Side-chain replacements in a minibinder for DAD2

The target was DAD2, a subunit of the DASH complex, and the starting design was an 87-residue minibinder.

Target sequence: MPTEADLKAELESLRVLRATLESVRQFVDAVENDVTSMGENARTVTDLSRQWSEVIKEAAVAVGEIKPKAPKAQR

Starting design: MSPSERLQREIRRERRLIRATTTLIILGAPYIAIMAELNAQMAVLRRAILAGDPDAERRLERVKRFAAFVTREYENQVRTTLEQAAD

Predicted structure:
């Protein structure tokens, strides 16, 4: 059975986590708005795209539009 | 309402907001990555059109339609996420 002090500590931890996540979300929103220009965050986008390229390839192959892309970058 | 019940309600609210914010990050990062790769592929196809590749225009049109589909699905998921968090 959690005490009132335990609940307050959990609430404070969650509020710190939410504030951190909101800062990350604001950054992602800013990059999203510049997606056509590729800006100074191109390395970050490349790293994320490598993780998602398998999902994109499967979706694109399923619709018959493009052949799967194989990233030639680091393994 | 007891102090303990109020704190538990606030904790549930914070967890709901954290889930929504996390979902928006999870949706936004791959959308950016997908669009960056599709933009790069479209740039290659536009050069191939200028070089006279007869298939490049058809392929470019299909990539444009896929990009529009990805954008529409992303916007739908963002809207749903925001609606679910608006309590």
């Amino acid at each position: 059975m959690p005490t009132e002090a335990d609940l307050k500590a959990e609430l404070e931890s969650l509020r710190v986590l939410r504030a951190t996540l909101e800062s990350v979300r604001q950054f992602v929103d800013a990059v999203e708005n510049d997606v056509t220009s590729m800006g100074e965050n191109a390395r970050t986008v490349t790293d994320l795209s490598r993780q998602w390229s398998e999902v994109i390839k499967e979706a694109a192959v399923a619709v018959g539009e493009i052949k799967p892309k194989a990233p030639k970058a680091q393994r | 309402m007891s102090p303990s019940e109020r704190l538990q309600r606030e904790i549930r609210r914070e967890r709901r907001l954290i889930r929504a914010t996390t979902t928006l990050i999870i949706l936004g990062a791959p959308y950016i990555a997908i669009m960056a790769e599709l933009n790069a592929q479209m740039a290659v196809l536009r050069r191939a059109i200028l070089a006279g590749d007869p298939d490049a225009e058809r392929r470019l049109e299909r990539v444009k339609r896929f990009a529009a589909f990805v954008t529409r699905e992303y916007e739908n998921q963002v809207r749903t996420t925001l609606e679910q968090a608006a309590d």

All structures and outcomes here are computed predictions, with no experimental test behind them.

The binder laid its first helix along a helical stretch of DAD2. Its Leu7, Ile11, Ile18, Ile25 and Ile32 followed a hydrophobic stripe running from target Leu7 to Val31. Alongside, binder Glu10, Glu14 and Arg15 formed salt bridges, while Tyr74 reached from the second helix to hydrogen-bond with target Glu32. Each design below was compared with its parent, the best design up to that point.

1. E14H+R15E gave a predicted loss. Binder Glu14 had formed salt bridges with target Arg15 and Arg18, and histidine kept neither. Binder Arg15 had paired with target Glu10, which now faced another negative charge. The pose shifted, and binder Glu10 lost its bridge to target Arg15 too. Poorer charge matching was the likely cause, though the two replacements were not separated.

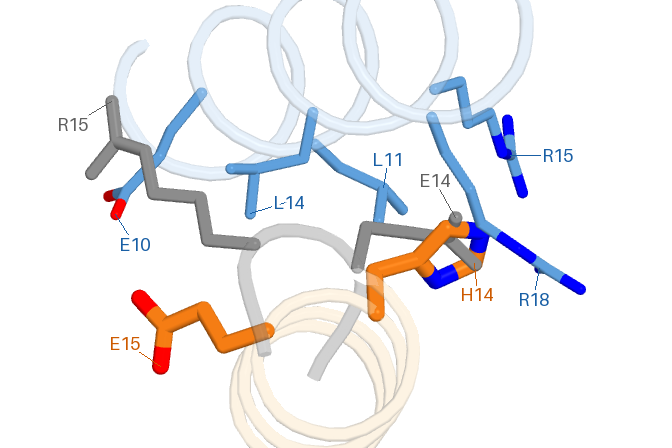
E14H+R15E near target Glu10, Arg15 and Arg18, with old side chains in gray, new ones in orange and target residues in blue. Here and below, any dashes link polar atoms that lie close in one sampled model; the text goes by what most predictions agree on, which may be fewer bonds.

2. I32T also came out as a predicted loss. The binder's isoleucine had rested against target Val28, Val31 and Glu32, and with threonine the complex could not be placed reliably. A smaller, more polar side chain probably covered the two valines less well.

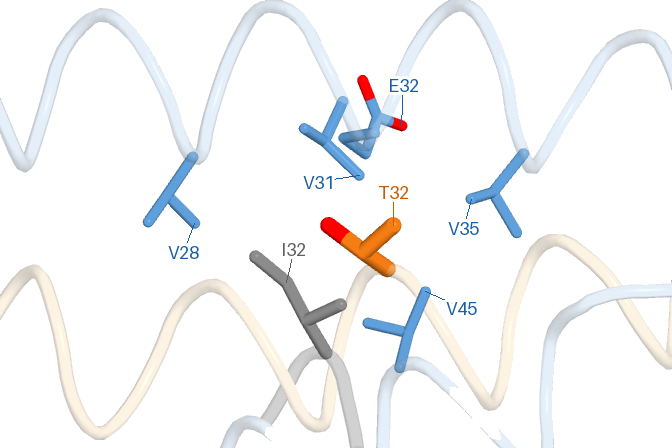
I32T beside target Val28, Val31 and Glu32.

3. G28W+Y31R left the prediction about level, and the parent stayed. Where binder Gly28 had only grazed target Val28, tryptophan lay against Val28 and Ser49 and hydrogen-bonded to the Val28 backbone. Binder Arg31 traded the tyrosine's packing on target Glu32 for a salt bridge. However, the pose moved and binder Ile32 and Tyr74 each gave up some packing, which may have offset the additions.

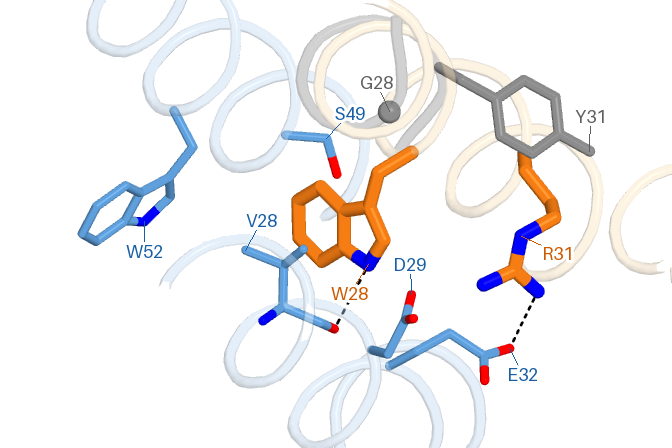
G28W+Y31R with target Val28, Glu32 and Ser49.

4. A large predicted loss followed E14P+E37D. Binder Glu14 had bridged target Arg15 and Arg18, whereas Glu37 had no lasting contact, and the variant had no dependable pose. Proline removes the charge and lacks the backbone hydrogen that a helix needs, making position 14 the likelier source of trouble.

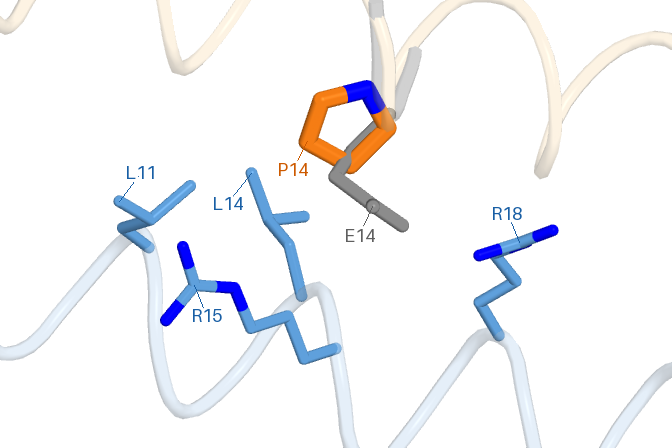
E14P facing target Leu14, Arg15 and Arg18.

5. P3R+R62K made no appreciable difference to the prediction and was not kept. Binder Pro3 had just brushed target Glu4, and arginine formed a salt bridge with it. Position 62, on the binder's second helix, stayed out of the interface. An ion pair near a helix end may be too exposed to water to add much.

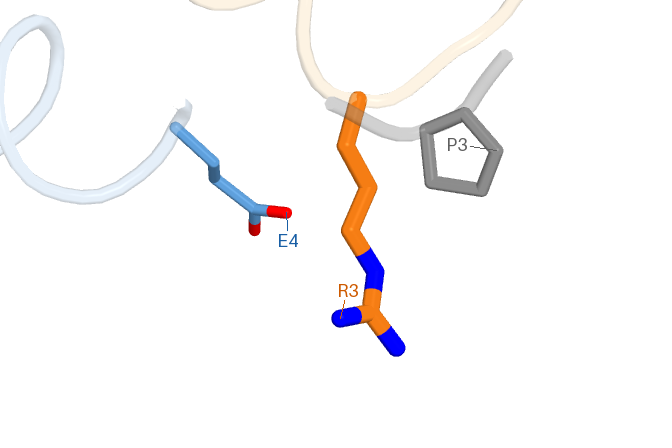
P3R next to target Glu4.

6. With L7E+T21G, the predicted loss was large. Binder Leu7 had leaned on target Leu7 and Lys8, while Thr21 had touched target Leu21, Glu22 and Arg25 and hydrogen-bonded to Glu22. No trustworthy pose emerged. Glutamate brings charge to a greasy contact, and glycine removes a side chain while loosening the helix, so either could have contributed.

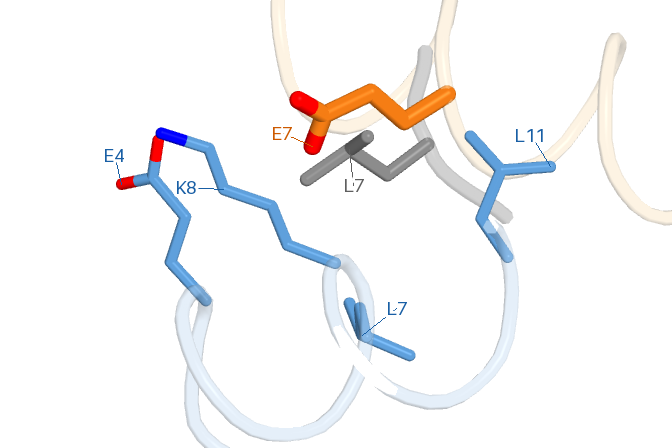
L7E overlaid on the parent's pose, near target Leu7, Lys8 and Leu11.

7. A29S+R62Q was predicted to be roughly neutral, so the parent remained. Binder Ala29 had scarcely reached target Val28, and neither new side chain held a steady contact. The binder shifted, and its Thr21 lost both packing and hydrogen bond with target Glu22, suggesting that this interaction was dispensable.

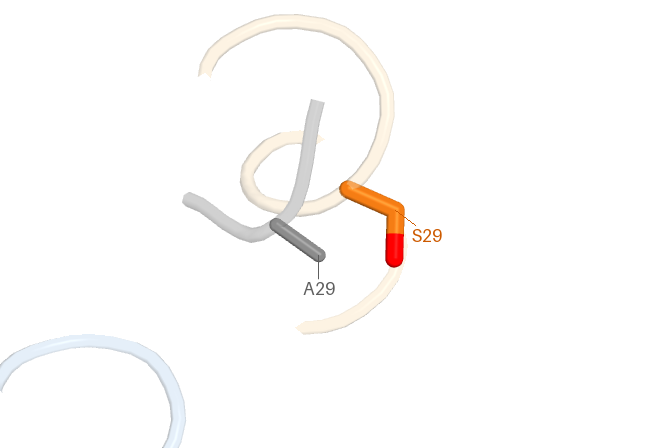
A29S with the parent overlaid on the new pose and no target residue close enough to draw.

8. I25N+E37Y produced a predicted loss. Binder Ile25 had sat among target Leu21, Val24 and Arg25, while Glu37 had no regular partner. The new pose was uncertain, but asparagine's polar amide plausibly made a poor substitute in the middle of the hydrophobic stripe.

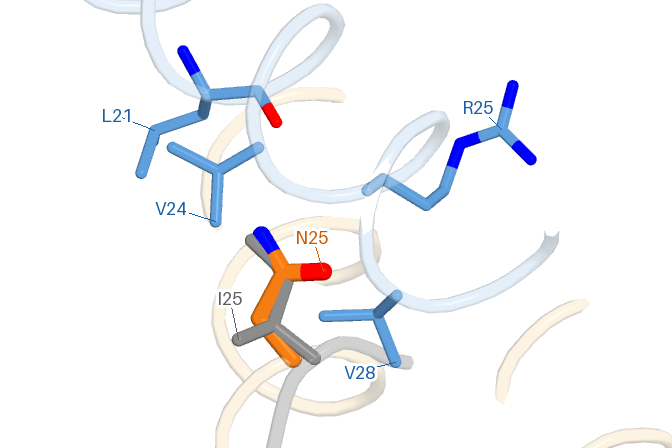
I25N overlaid on the parent's pose, with target Leu21, Val24 and Arg25.

9. The result for R15D+I25L was a predicted loss. Aspartate reversed the binder charge that had paired with target Glu10, and leucine changed the branching of the side chain that had met target Leu21 and Val24. The reversal looks like the harsher change, but without a reliable pose or separate designs, leucine could not be cleared.

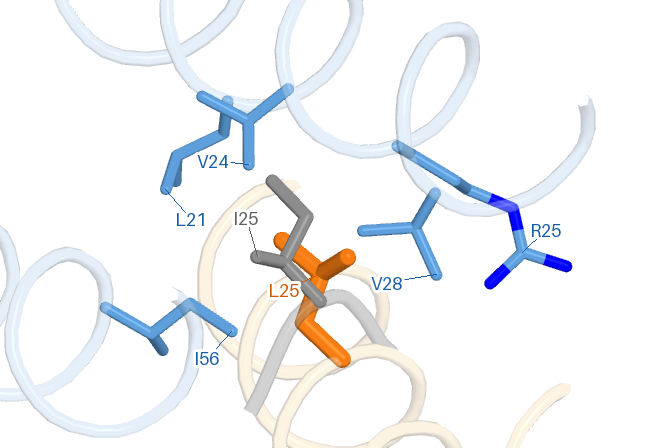
I25L among target Leu21, Val24, Arg25 and Val28.

10. E14L+I18V brought a large predicted loss. Binder Ile18 had nestled among target Leu14, Leu17, Arg18 and Leu21, one helical turn from the salt bridges of binder Glu14. The variant found no convincing placement. Leucine cannot form those bridges and valine has less reach than isoleucine, so the pair probably weakened charge pairing and packing together.

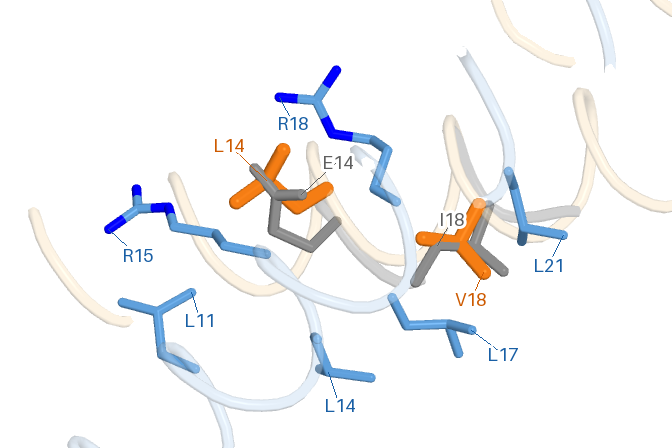
E14L+I18V overlaid on the parent's pose, with target Leu14, Arg15, Leu17, Arg18 and Leu21.

11. T22I+Q41R gave a predicted gain and became the parent. Binder Thr22 had only skimmed target Leu21, whereas isoleucine packed against it. Position 41 had no steady contact before or after. Better hydrophobic cover of that leucine is a reasonable explanation, although the replacements were not tried apart, and binder Ile25 and Glu14 lost their packing on target Leu21 and Arg18, respectively.

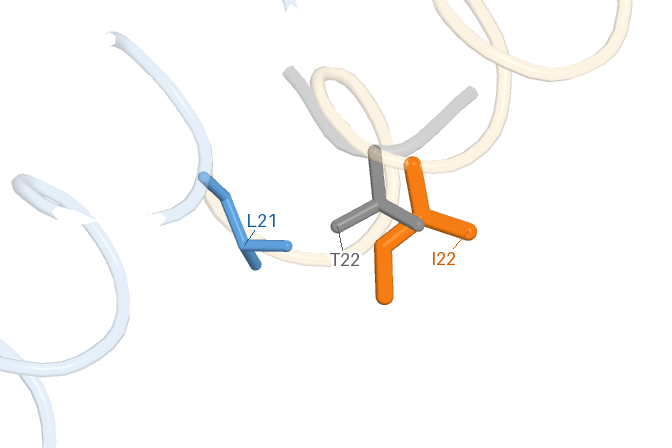
T22I beside target Leu21.

12. Against the new parent, Y31K+I32Y was a predicted loss. Binder Lys31 hardly reached target Glu32, where the old tyrosine had rested. Binder Tyr32 left target Val31 and met Val28, Asp29, Glu32 and Ser49, hydrogen-bonding to the Asp29 backbone. The shifted pose added a salt bridge from binder Arg15 to target Glu65, but broke hydrogen bonds from binder Tyr74 to target Glu32 and from binder Asn39 to the target's Val35 backbone. The bulky ring may have fitted only by displacing those contacts.

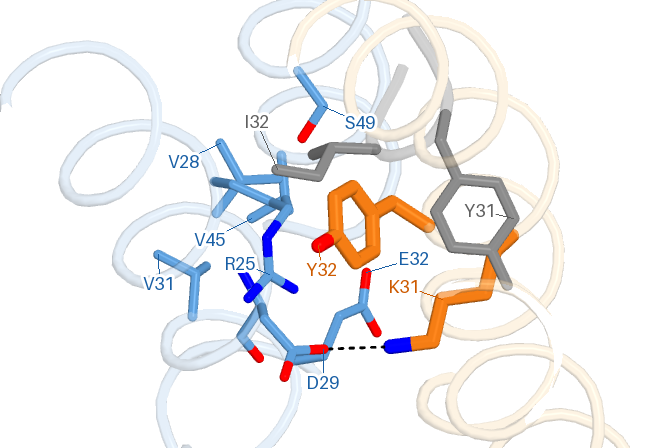
Y31K+I32Y near target Val28, Asp29, Val31, Glu32 and Ser49.

13. R15H+I18W led to a large predicted loss. Binder Arg15 had bridged to target Glu10, and Ile18 had fitted against target Leu14, Leu17 and Arg18. The variant's position could not be established. Histidine is mostly uncharged and tryptophan was probably too bulky for this site, so both may have mattered.

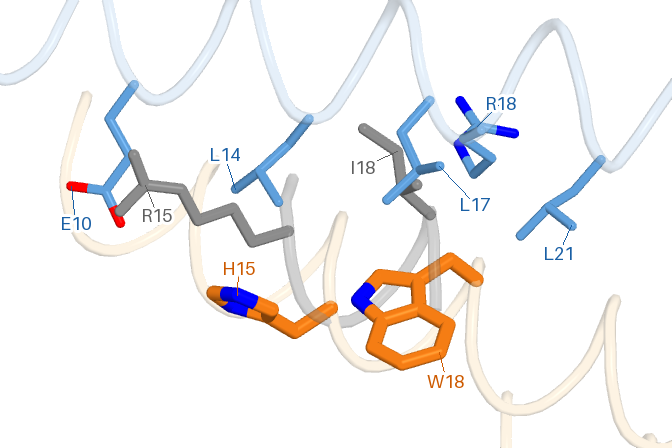
R15H+I18W with target Glu10, Leu14, Leu17 and Arg18.

14. I26E+I32L registered a predicted loss. Binder position 26 had no steady contact in either form, and Leu32 kept the isoleucine's contacts with target Val31 and Glu32 while adding Val28. Yet the pose moved, and binder Asn39 and Tyr74 again lost their hydrogen bonds. Shape may matter as well as hydrophobicity at position 32, though the new glutamate could also have been responsible.

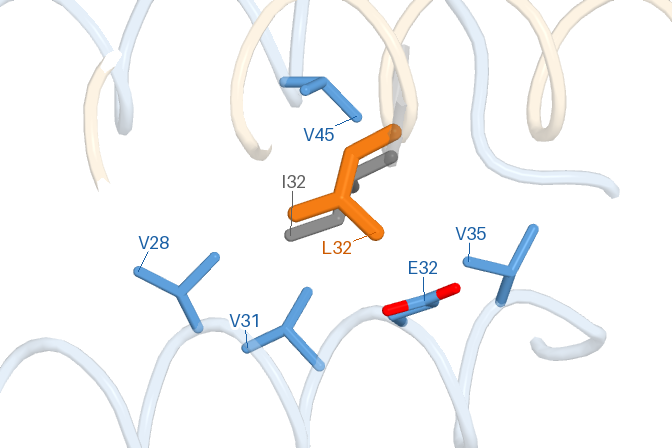
I32L near target Val28, Val31 and Glu32, with the parent overlaid on the new pose.

15. I11E alone caused a large predicted loss. Binder Ile11 had been surrounded by target Leu7, Glu10, Leu11 and Leu14, and no credible pose survived its replacement. Glutamate would place a charge among leucines and beside another acid, both likely to be costly.

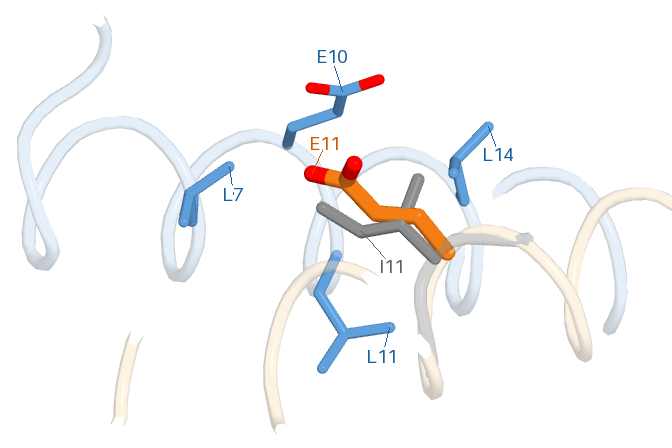
I11E overlaid on the parent's pose, among target Leu7, Glu10, Leu11 and Leu14.

16. R47L yielded a predicted gain and was carried forward. Far along the binder's first helix, Arg47 had made no steady contact, and leucine only brushed target Thr46. Other packing appeared, however: binder Ile32 on target Val28, Asn39 on target Gly39, and Arg46 on target Thr46. Leucine's own contact hardly explains the result, so it may have helped this end of the helix settle against the target.

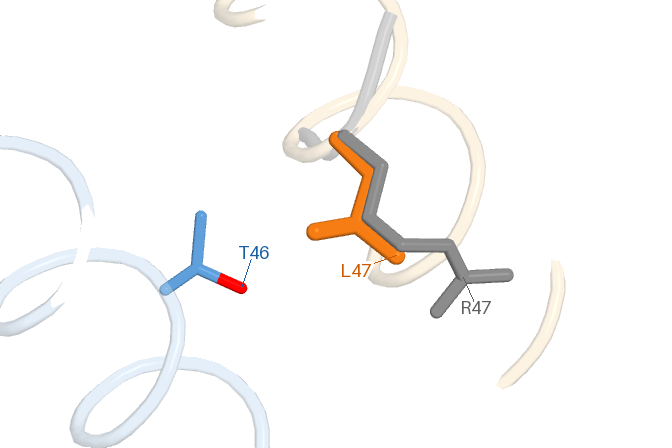
R47L beside target Thr46, with the parent overlaid on the new pose.

17. The prediction held steady with I11V+R15K, which was not adopted. Binder Val11 still touched target Glu10 and Leu11 but no longer reached Leu7 or Leu14. Binder Lys15 preserved both the bridge to target Glu10 and the packing on Leu14. Keeping one position hydrophobic and the other positive was apparently enough.

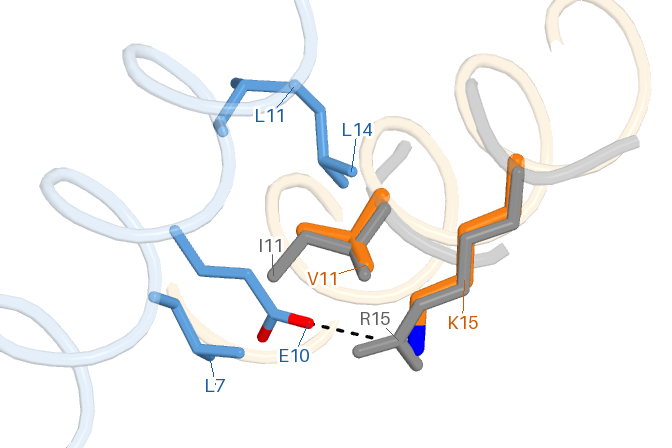
I11V+R15K with target Leu7, Glu10, Leu11 and Leu14.

18. P30Q+K64E delivered a predicted gain and became the parent. Binder position 30 had no lasting target contact either way. On the second helix, Glu64 just reached target Arg43, whereas Lys64 had lacked a partner. These contacts explain little. Removing a proline may have steadied the first helix, and an acid may have suited the nearby arginine, but neither effect was isolated.

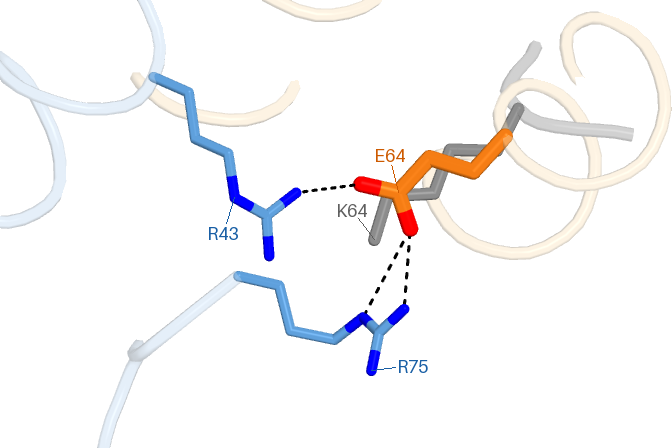
K64E near target Arg43 and Arg75.

19. R46D left the prediction essentially unchanged, and the parent was retained. Binder Arg46 had lain against target Arg43 and Thr46, bringing two positive charges together. Aspartate kept both contacts and formed a salt bridge with Arg43. The contacts do not explain why the better charge match brought no benefit.

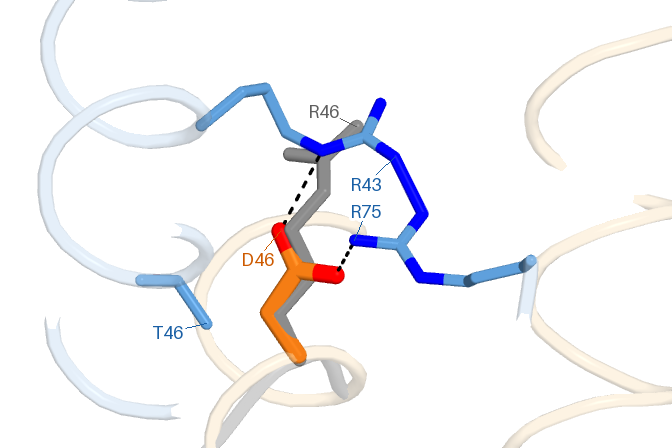
R46D with target Arg43, Thr46 and Arg75.

The best design overall was design 18, carrying T22I+P30Q+Q41R+R47L+K64E. It showed a large predicted gain over the start, with a confidently modelled interface extending from target Leu7 to Arg50.

Final design: MSPSERLQREIRRERRLIRATITLIILGAQYIAIMAELNARMAVLRLAILAGDPDAERRLERVERFAAFVTREYENQVRTTLEQAAD

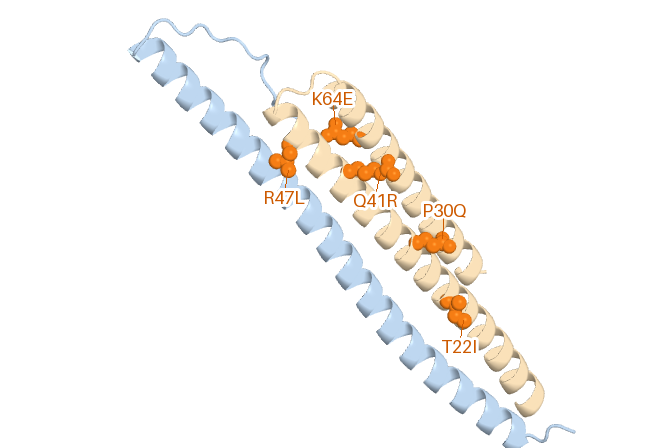
The final complex, with the target in pale blue, the binder in pale orange and the side chains that differ from the start as orange spheres.

For this target, the predictions favored a long helix with hydrophobic side chains at binder positions 7, 11, 18, 25 and 32, matching DAD2's stripe of leucines and valines. Position 11 accepted isoleucine or valine, and no design that replaced Ile32 matched its parent. Beside the stripe, they favored glutamate at binder position 14, facing target Arg15 and Arg18, and arginine or lysine at position 15, facing target Glu10. The best design also kept the hydrogen bonds from binder Asn39 and Tyr74.

Leucine at binder position 47 gave a predicted gain by itself, while Ile22 with Arg41, and Gln30 with Glu64, were supported only as pairs. The predictions argued against polar or charged residues along the stripe and, on the evidence of paired replacements, against resizing Ile18, removing the charge pairs at positions 14 and 15, or introducing proline or glycine at contact positions. Extra salt bridges at the edges were not enough to produce a predicted gain.